Designing a minibinder against 6-pyruvoyl tetrahydropterin synthase

One isoleucine stands out in this site on archaeal 6-pyruvoyl tetrahydropterin synthase. Its backbone pairs with a strand of the 90-residue starting binder, while the binder's helix rests against it. None of the binders here has been made or tested, so all structures and outcomes are computed.

Target sequence: MRICVGVENLDFDAAHYTKGISDKCMNIHGHTFKVSVEVCGDIHQDTGMVIDFGILKNVLKKIINEYDHTIIVPKKDMDKIIIKGPFKSKIKVIDYPEATTEYIALDIAKRVKEELGLYVKVKLYEGSRNYVVVELD

Starting binder: GGSGMAVAIFFAEYEDEDGDEYDVYVVVAATYDDDDDEDPIYVILFFFVDVDDLTRDELEELADEVEEEYADEVQDALDEAIEKLEEQNQ

Modelled complex:
Amino acid sequence: MRICVGVENLDFDAAHYTKGISDKCMNIHGHTFKVSVEVCGDIHQDTGMVIDFGILKNVLKKIINEYDHTIIVPKKDMDKIIIKGPFKSKIKVIDYPEATTEYIALDIAKRVKEELGLYVKVKLYEGSRNYVVVELD
Amino acid sequence: GGSGMAVAIFFAEYEDEDGDEYDVYVVVAATYDDDDDEDPIYVILFFFVDVDDLTRDELEELADEVEEEYADEVQDALDEAIEKLEEQNQ
């Protein structure tokens, strides 16, 4: 029997890009991303819980704070990029092939899985209507 | 105060003094500081296409040259990014 507990609708504002259809076409967009996380496991006999909701929320919040107010860039592109302006620290580098919504959701899911060791399901909205779901056993 | 992140982008085909040509995407991203959301903050990103032979210092100098050559376009992109950001907060 699997019992799941979740936290919904934490958000962050970030920009990301994909190369589009052509190598000469950069498609960059800023979004409010909304993330929901569900973890599943057995009820711990000492507490009567799978995990405390507050702990789950804090794990997720710590992760999304790294993304908030950033441009998300895949590590492979950093040697082609010069950054100027008052807030150079607003670049979030990820170690994935592209900064697509799929890889952002995968990064969040893997980091929650590392912290908690439970089955993880992440739902990540890009804007109001488009979403990605990642499940990790 | 505000929240959000908005971007504007243009593509430049820059030729330097020696006649060497560089393709570059210029991206302006606008957002708000966590502590002060009355004034937008911004960052400018210069993404160079197919630059294998240049050092970081040479790329930084090239970015300075592109910013100067395309100063009007950079300002237009900044204004566009800020306008988009303000629309998100209405």

That isoleucine is the target's I82. Binder strand 3 forms backbone hydrogen bonds with target K80, I82 and K84, while strands 1 and 2 cover target M26, I28, H69 and I71. Each candidate is made from the best design so far and compared with it, and only improvements carry forward.

1. Is F to Y at position 46 expected to make binding tighter or looser? Prediction: Much looser. On strand 3, the binder's F46 pairs with the backbone of target I82 and lies against I82 and K84. Tyrosine adds only a hydroxyl, yet the candidate has no reliable pose, and the old contacts don't explain why.

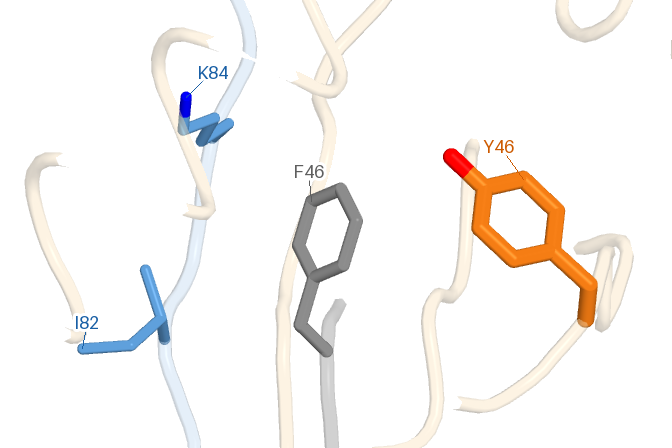
F to Y at position 46, overlaid on the earlier pose, with the old side chain gray, the new one orange, and target I82 and K84 blue. Dashes in these pictures mark polar contacts in a single prediction; the description keeps to bonds found in a majority of the models.

2. Does F to L at position 48 hurt modelled binding? Prediction: Yes, severely. The binder's F48, also on strand 3, pairs with target K80 and touches I82. Leucine is still hydrophobic but lacks the broad ring, which may matter here, although the new complex is too uncertain to inspect.

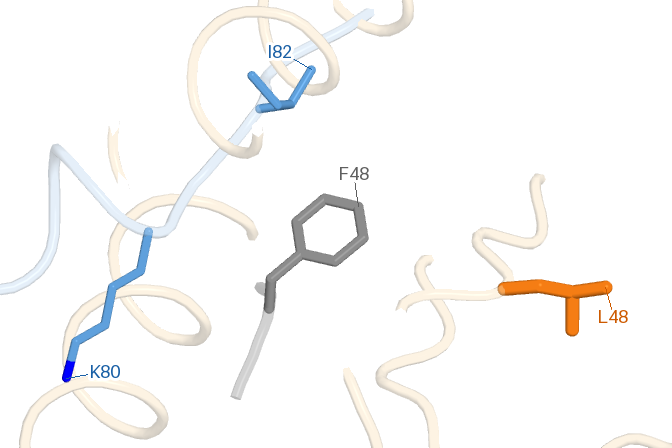
F to L at position 48, overlaid on the earlier pose beside target K80 and I82.

3. What does E to Y at position 60 do to computed binding? Prediction: It greatly reduces it. The binder's E60 leans on target I82 from the helix. A bulky ring may fit poorly in that crowded spot, but no dependable pose emerges to confirm this.

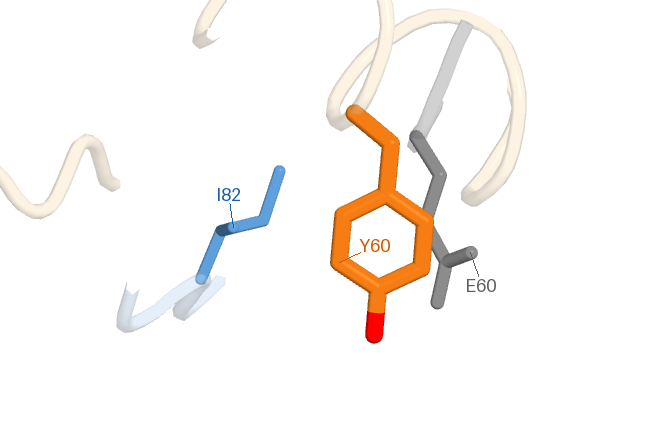
E to Y at position 60, beside target I82.

4. Do D to S at position 33, F to S at position 46 and L to Y at position 59 give a better predicted binder? Prediction: No, a far worse one. Binder loop residue D33 only grazes target F87, while F46 and L59 both cover target I82. Disturbing that cover is a plausible cause, but the candidate cannot be placed reliably and the mutations cannot be separated.

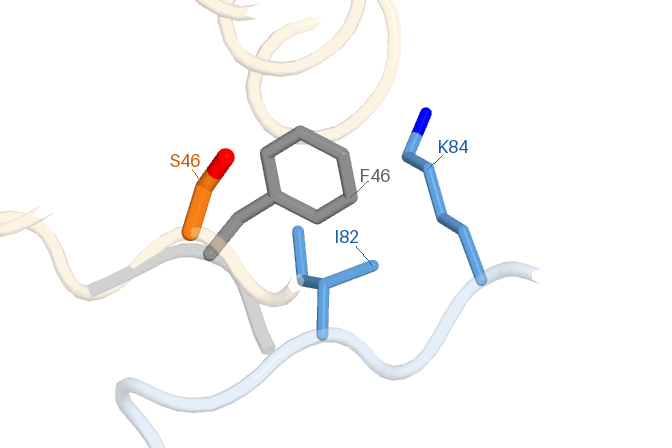
F to S at position 46, with target I82 and K84.

5. Is I to T at position 44 expected to tighten or loosen binding? Prediction: Tighten, and the mutation is kept. This strand 3 residue holds its backbone hydrogen bond to target K84, and the binder's L45 gains contact with target I83. Threonine suits strands, as isoleucine does, and its smaller size may let the neighbour settle closer.

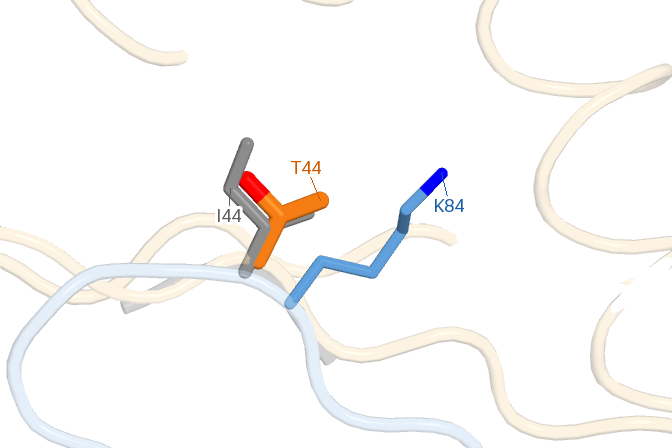
I to T at position 44, beside target K84.

6. Would L to R at position 59 harm predicted binding? Prediction: Yes, binding suffers. Arginine preserves the helix's contact with target I82 and adds a hydrogen bond to the backbone of target D79. That bond may not repay the cost of placing a flexible, charged side chain at a hydrophobic contact.

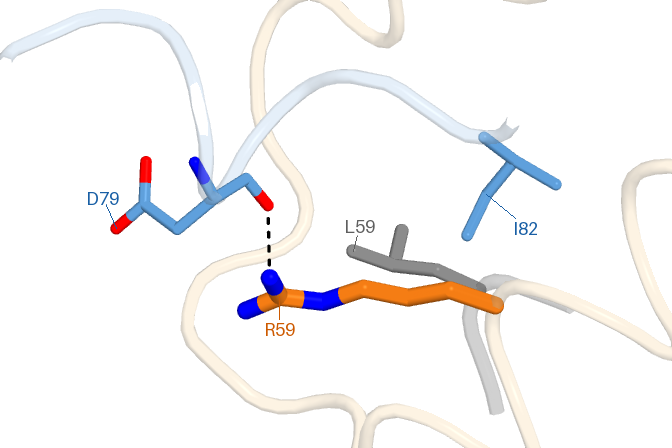
L to R at position 59, with target D79 and I82.

7. What is the computed effect of F to E at position 46? Prediction: Reduced binding. The backbone pairing with target I82 survives, but the packing against I82 and K84 disappears. Glutamate forms no salt bridge with K84 in exchange, so the lost ring contacts are the likely cost.

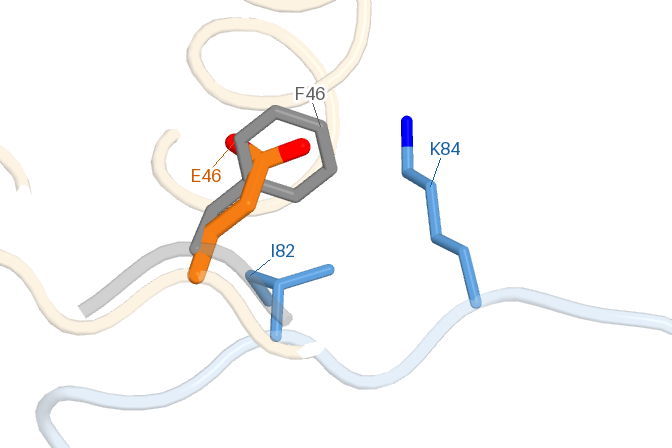
F to E at position 46, with target I82 and K84.

8. Is the candidate with E to A at position 67 predicted to bind better? Prediction: No, far worse. The binder's E67 reaches from the helix to form a salt bridge with target K84. Alanine has neither the charge nor the length for this, which may be why no trustworthy pose appears.

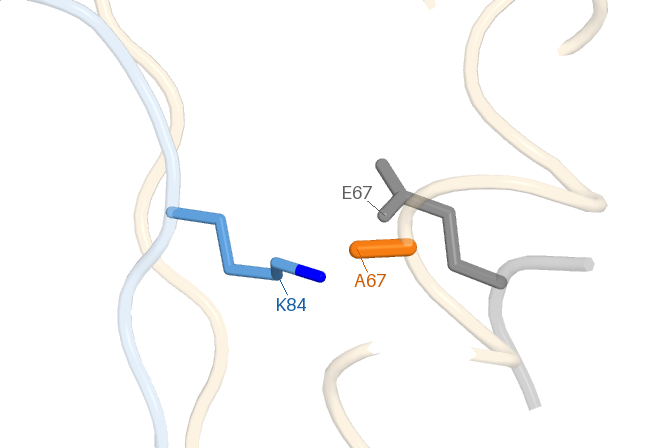
E to A at position 67, overlaid on the earlier pose beside target K84.

9. With A to I at position 29, Y to F at position 42 and E to Y at position 67, is modelled binding tighter or looser? Prediction: Looser. Position 29 on strand 2 still meets target I71, and position 42 on strand 3 still brushes target P86. Tyrosine at 67 gives up the salt bridge to target K84, a likely contributor given candidate 8, though it is not isolated here.

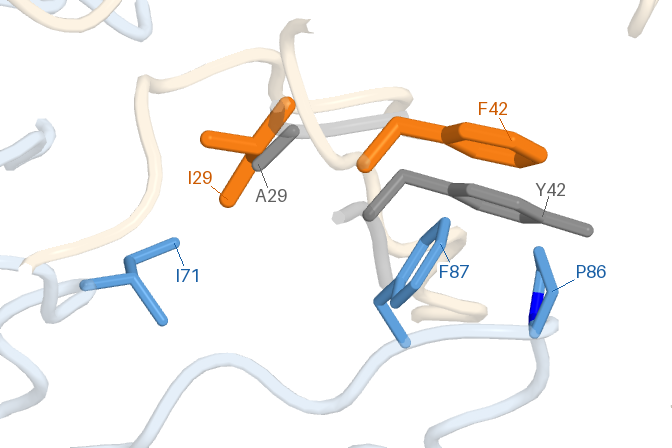
Y to F at position 42 and A to I at position 29, with target I71, P86 and F87.

10. Does D to E at position 64 cost any predicted affinity? Prediction: No, it is essentially neutral. On the helix, the longer acid trades a salt bridge with target K84 for a glancing contact, and binder F48 slips off target I82. This bridge seems less important than the one from position 67.

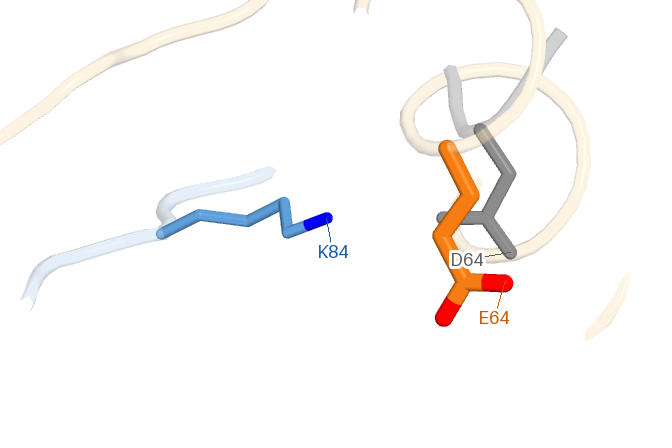
D to E at position 64, beside target K84.

11. How does Y to N at position 25 affect computed binding? Prediction: It enhances it, and the mutation carries forward. On strand 2, tyrosine hydrogen bonds to the backbone of target K24, C25 and M26. Asparagine bonds to the backbone of I21 and D23 instead, still touching M26, and its short amide may suit this loop better. The whole pose also shifts: binder T44 loses its pairing with target K84, binder D33 gains a salt bridge to target K88, and binder F46 now sits among target I71, I81, I83 and I91. The gain may owe much to this rearrangement.

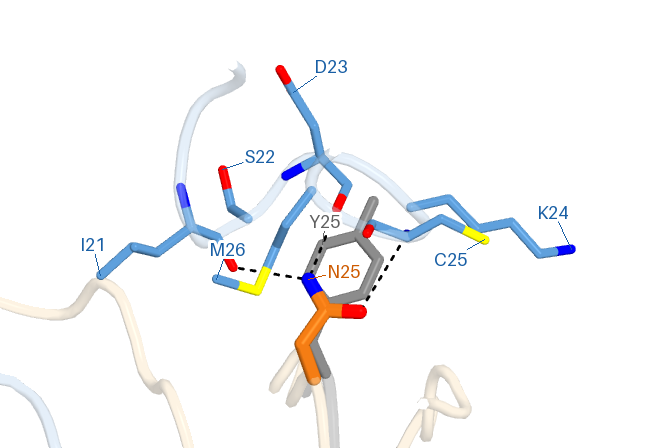
Y to N at position 25, with the target loop from I21 to M26.

12. Do I to W at position 9, T to M at position 44 and E to W at position 60 make a better predicted binder? Prediction: No, a much worse one. On strand 1, W9 loses contact with target C25. Binder M44 pairs with target K84, and W60 touches target I82 and K84. The pose moves and binder N25 loses its bonds to target I21 and D23, perhaps because of the combined bulk.

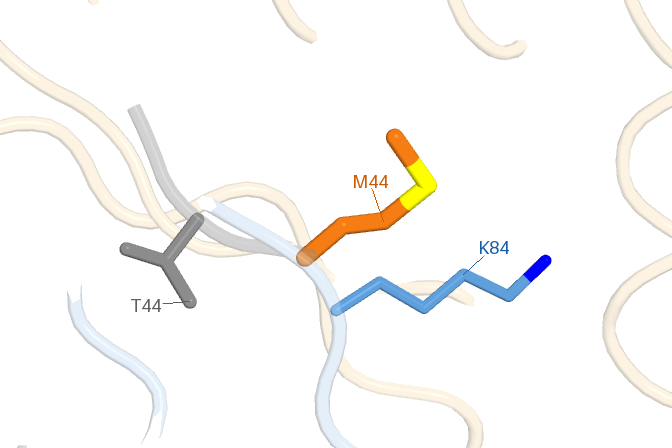
T to M at position 44 beside target K84, with the old binder overlaid on the new pose.

13. Should we expect tighter or looser binding from I to V at position 9, D to E at position 33 and F to N at position 46? Prediction: Looser. Valine no longer reaches target C25 and M26, glutamate drops the salt bridge to target K88, and asparagine keeps only I71 of the target's isoleucine cluster. A small polar residue seems a poor match for that greasy surface, but any of these losses could contribute.

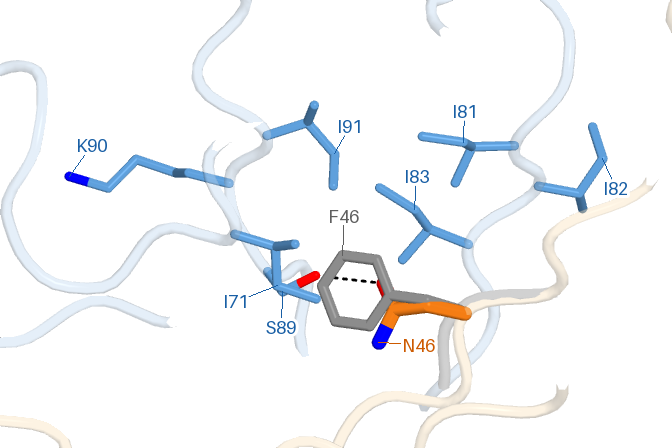
F to N at position 46, with target residues including I71, I81, I83 and I91.

14. Does A to F at position 63 hurt modelled binding? Prediction: Yes, badly. This helix position touches target I82 either way, but binder N25 swaps its bonds to target I21 and D23 for K24 and M26. The ring probably needs more room than the site offers, disturbing distant contacts.

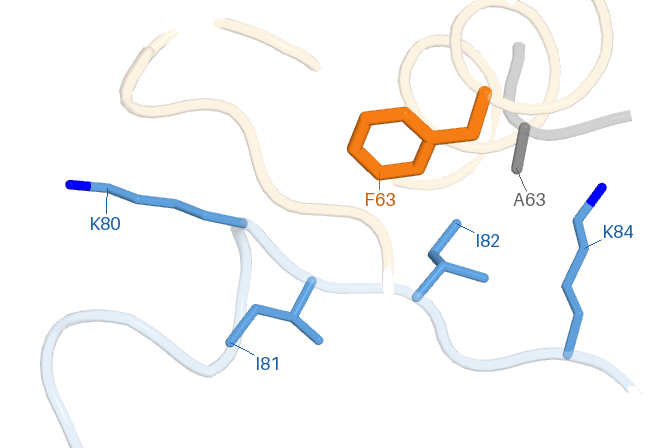
A to F at position 63, with target K80, I81, I82 and K84.

15. What is the computed result of G to A at position 4, V to L at position 7 and D to N at position 64? Prediction: Reduced binding. Loop position 4 loses its backbone hydrogen bond to target D13, and the salt bridge from 64 to target K84 becomes a hydrogen bond. On strand 1, leucine gains target A15 and I71 but leaves H29. The pose shifts too, pulling binder M5 off target D13 and A14, so no single mutation can take the blame.

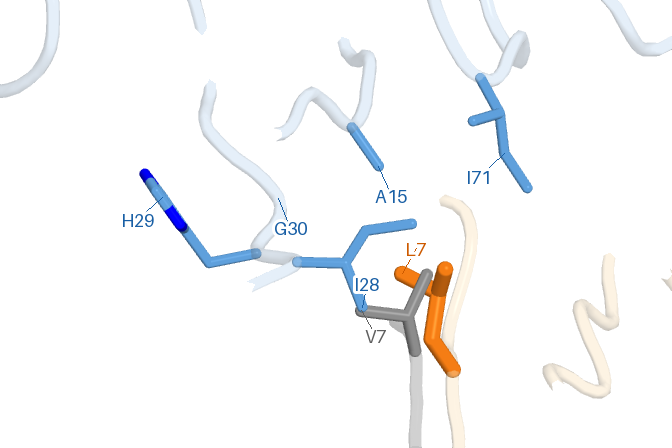
V to L at position 7, with target A15, I28, H29, G30 and I71.

16. On the best design so far, is F to Y at position 46 predicted to bind better? Prediction: No, about the same. The ring stays in the target's isoleucine cluster and adds a hydrogen bond to the backbone of target K90, perhaps offset by binder T44 losing its bond to target P86. The contrast with candidate 1 probably reflects the ring's new surroundings.

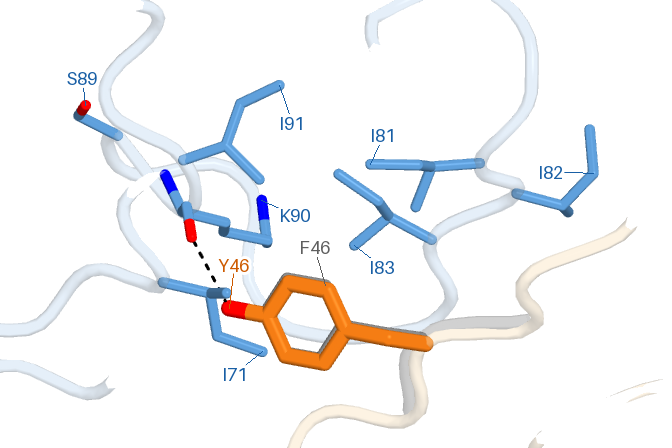
F to Y at position 46, with target residues including I71, I81, I83 and K90.

17. Together, do D to E at position 39, F to Y at position 46 and V to I at position 49 tighten or loosen predicted binding? Prediction: They tighten it, and all are kept. Loop position 39 has no lasting target contact with either acid, Y46 again bonds to target K90, and loop position 49 keeps its backbone pairing with target K80. Elsewhere, binder S3, V7 and V27 gain contacts with target D13, A15 and I71, respectively. Since Y46 alone is neutral, the gain presumably needs one or both loop mutations, though their own contacts don't explain it.

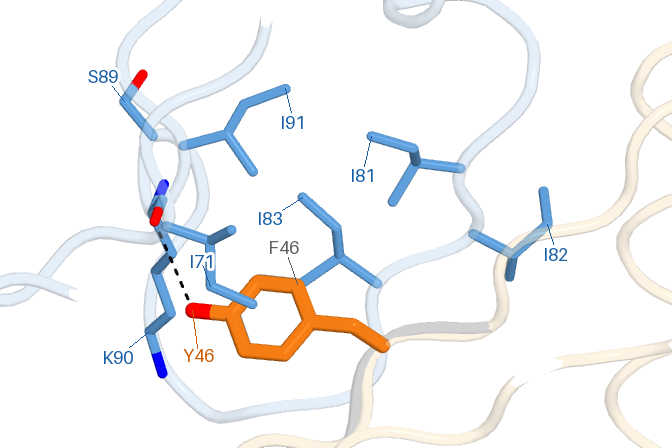
F to Y at position 46, with target residues including I81, I83, K90 and I91.

Candidate 17 is the best overall and is predicted to bind far better than the start. It carries N25, E39, T44, Y46 and I49.

Final binder: GGSGMAVAIFFAEYEDEDGDEYDVNVVVAATYDDDDDEEPIYVTLYFFIDVDDLTRDELEELADEVEEEYADEVQDALDEAIEKLEEQNQ

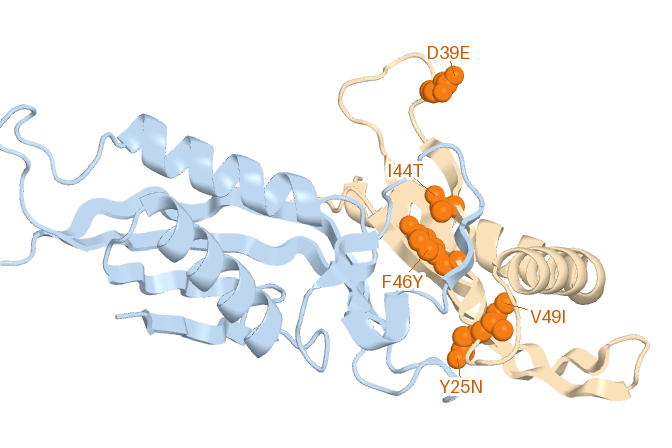
The final complex, with the target pale blue, the binder pale orange, and side chains that differ from the start as orange spheres.

The predictions favor a binder that lays a strand along target K80, I82 and K84. Binder I49, F47 and L45 finally supply that pairing, one position along from the starting register. Between them, aromatic side chains cover hydrophobic surface: F or Y at 46 meets the isoleucine cluster, and F48 reaches target Y17, I21 and M26.

On the helix, the favored arrangement is L59, E60 and a small A63 around target I82, with an acid at 67 for target K84. A short amide at 25 suits the backbone of the target's I21 to M26 loop, threonine is preferred to isoleucine at 44, and hydrophobic M5, I9 and V27 cover the region around target I28 and H69.

The predictions argue against aromatic bulk at 60 or 63, arginine at 59, glutamate or small polar residues at 46, and removing the charge at 67. These preferences can depend on the pose, so a mutation rejected early may deserve another look once the binder has shifted.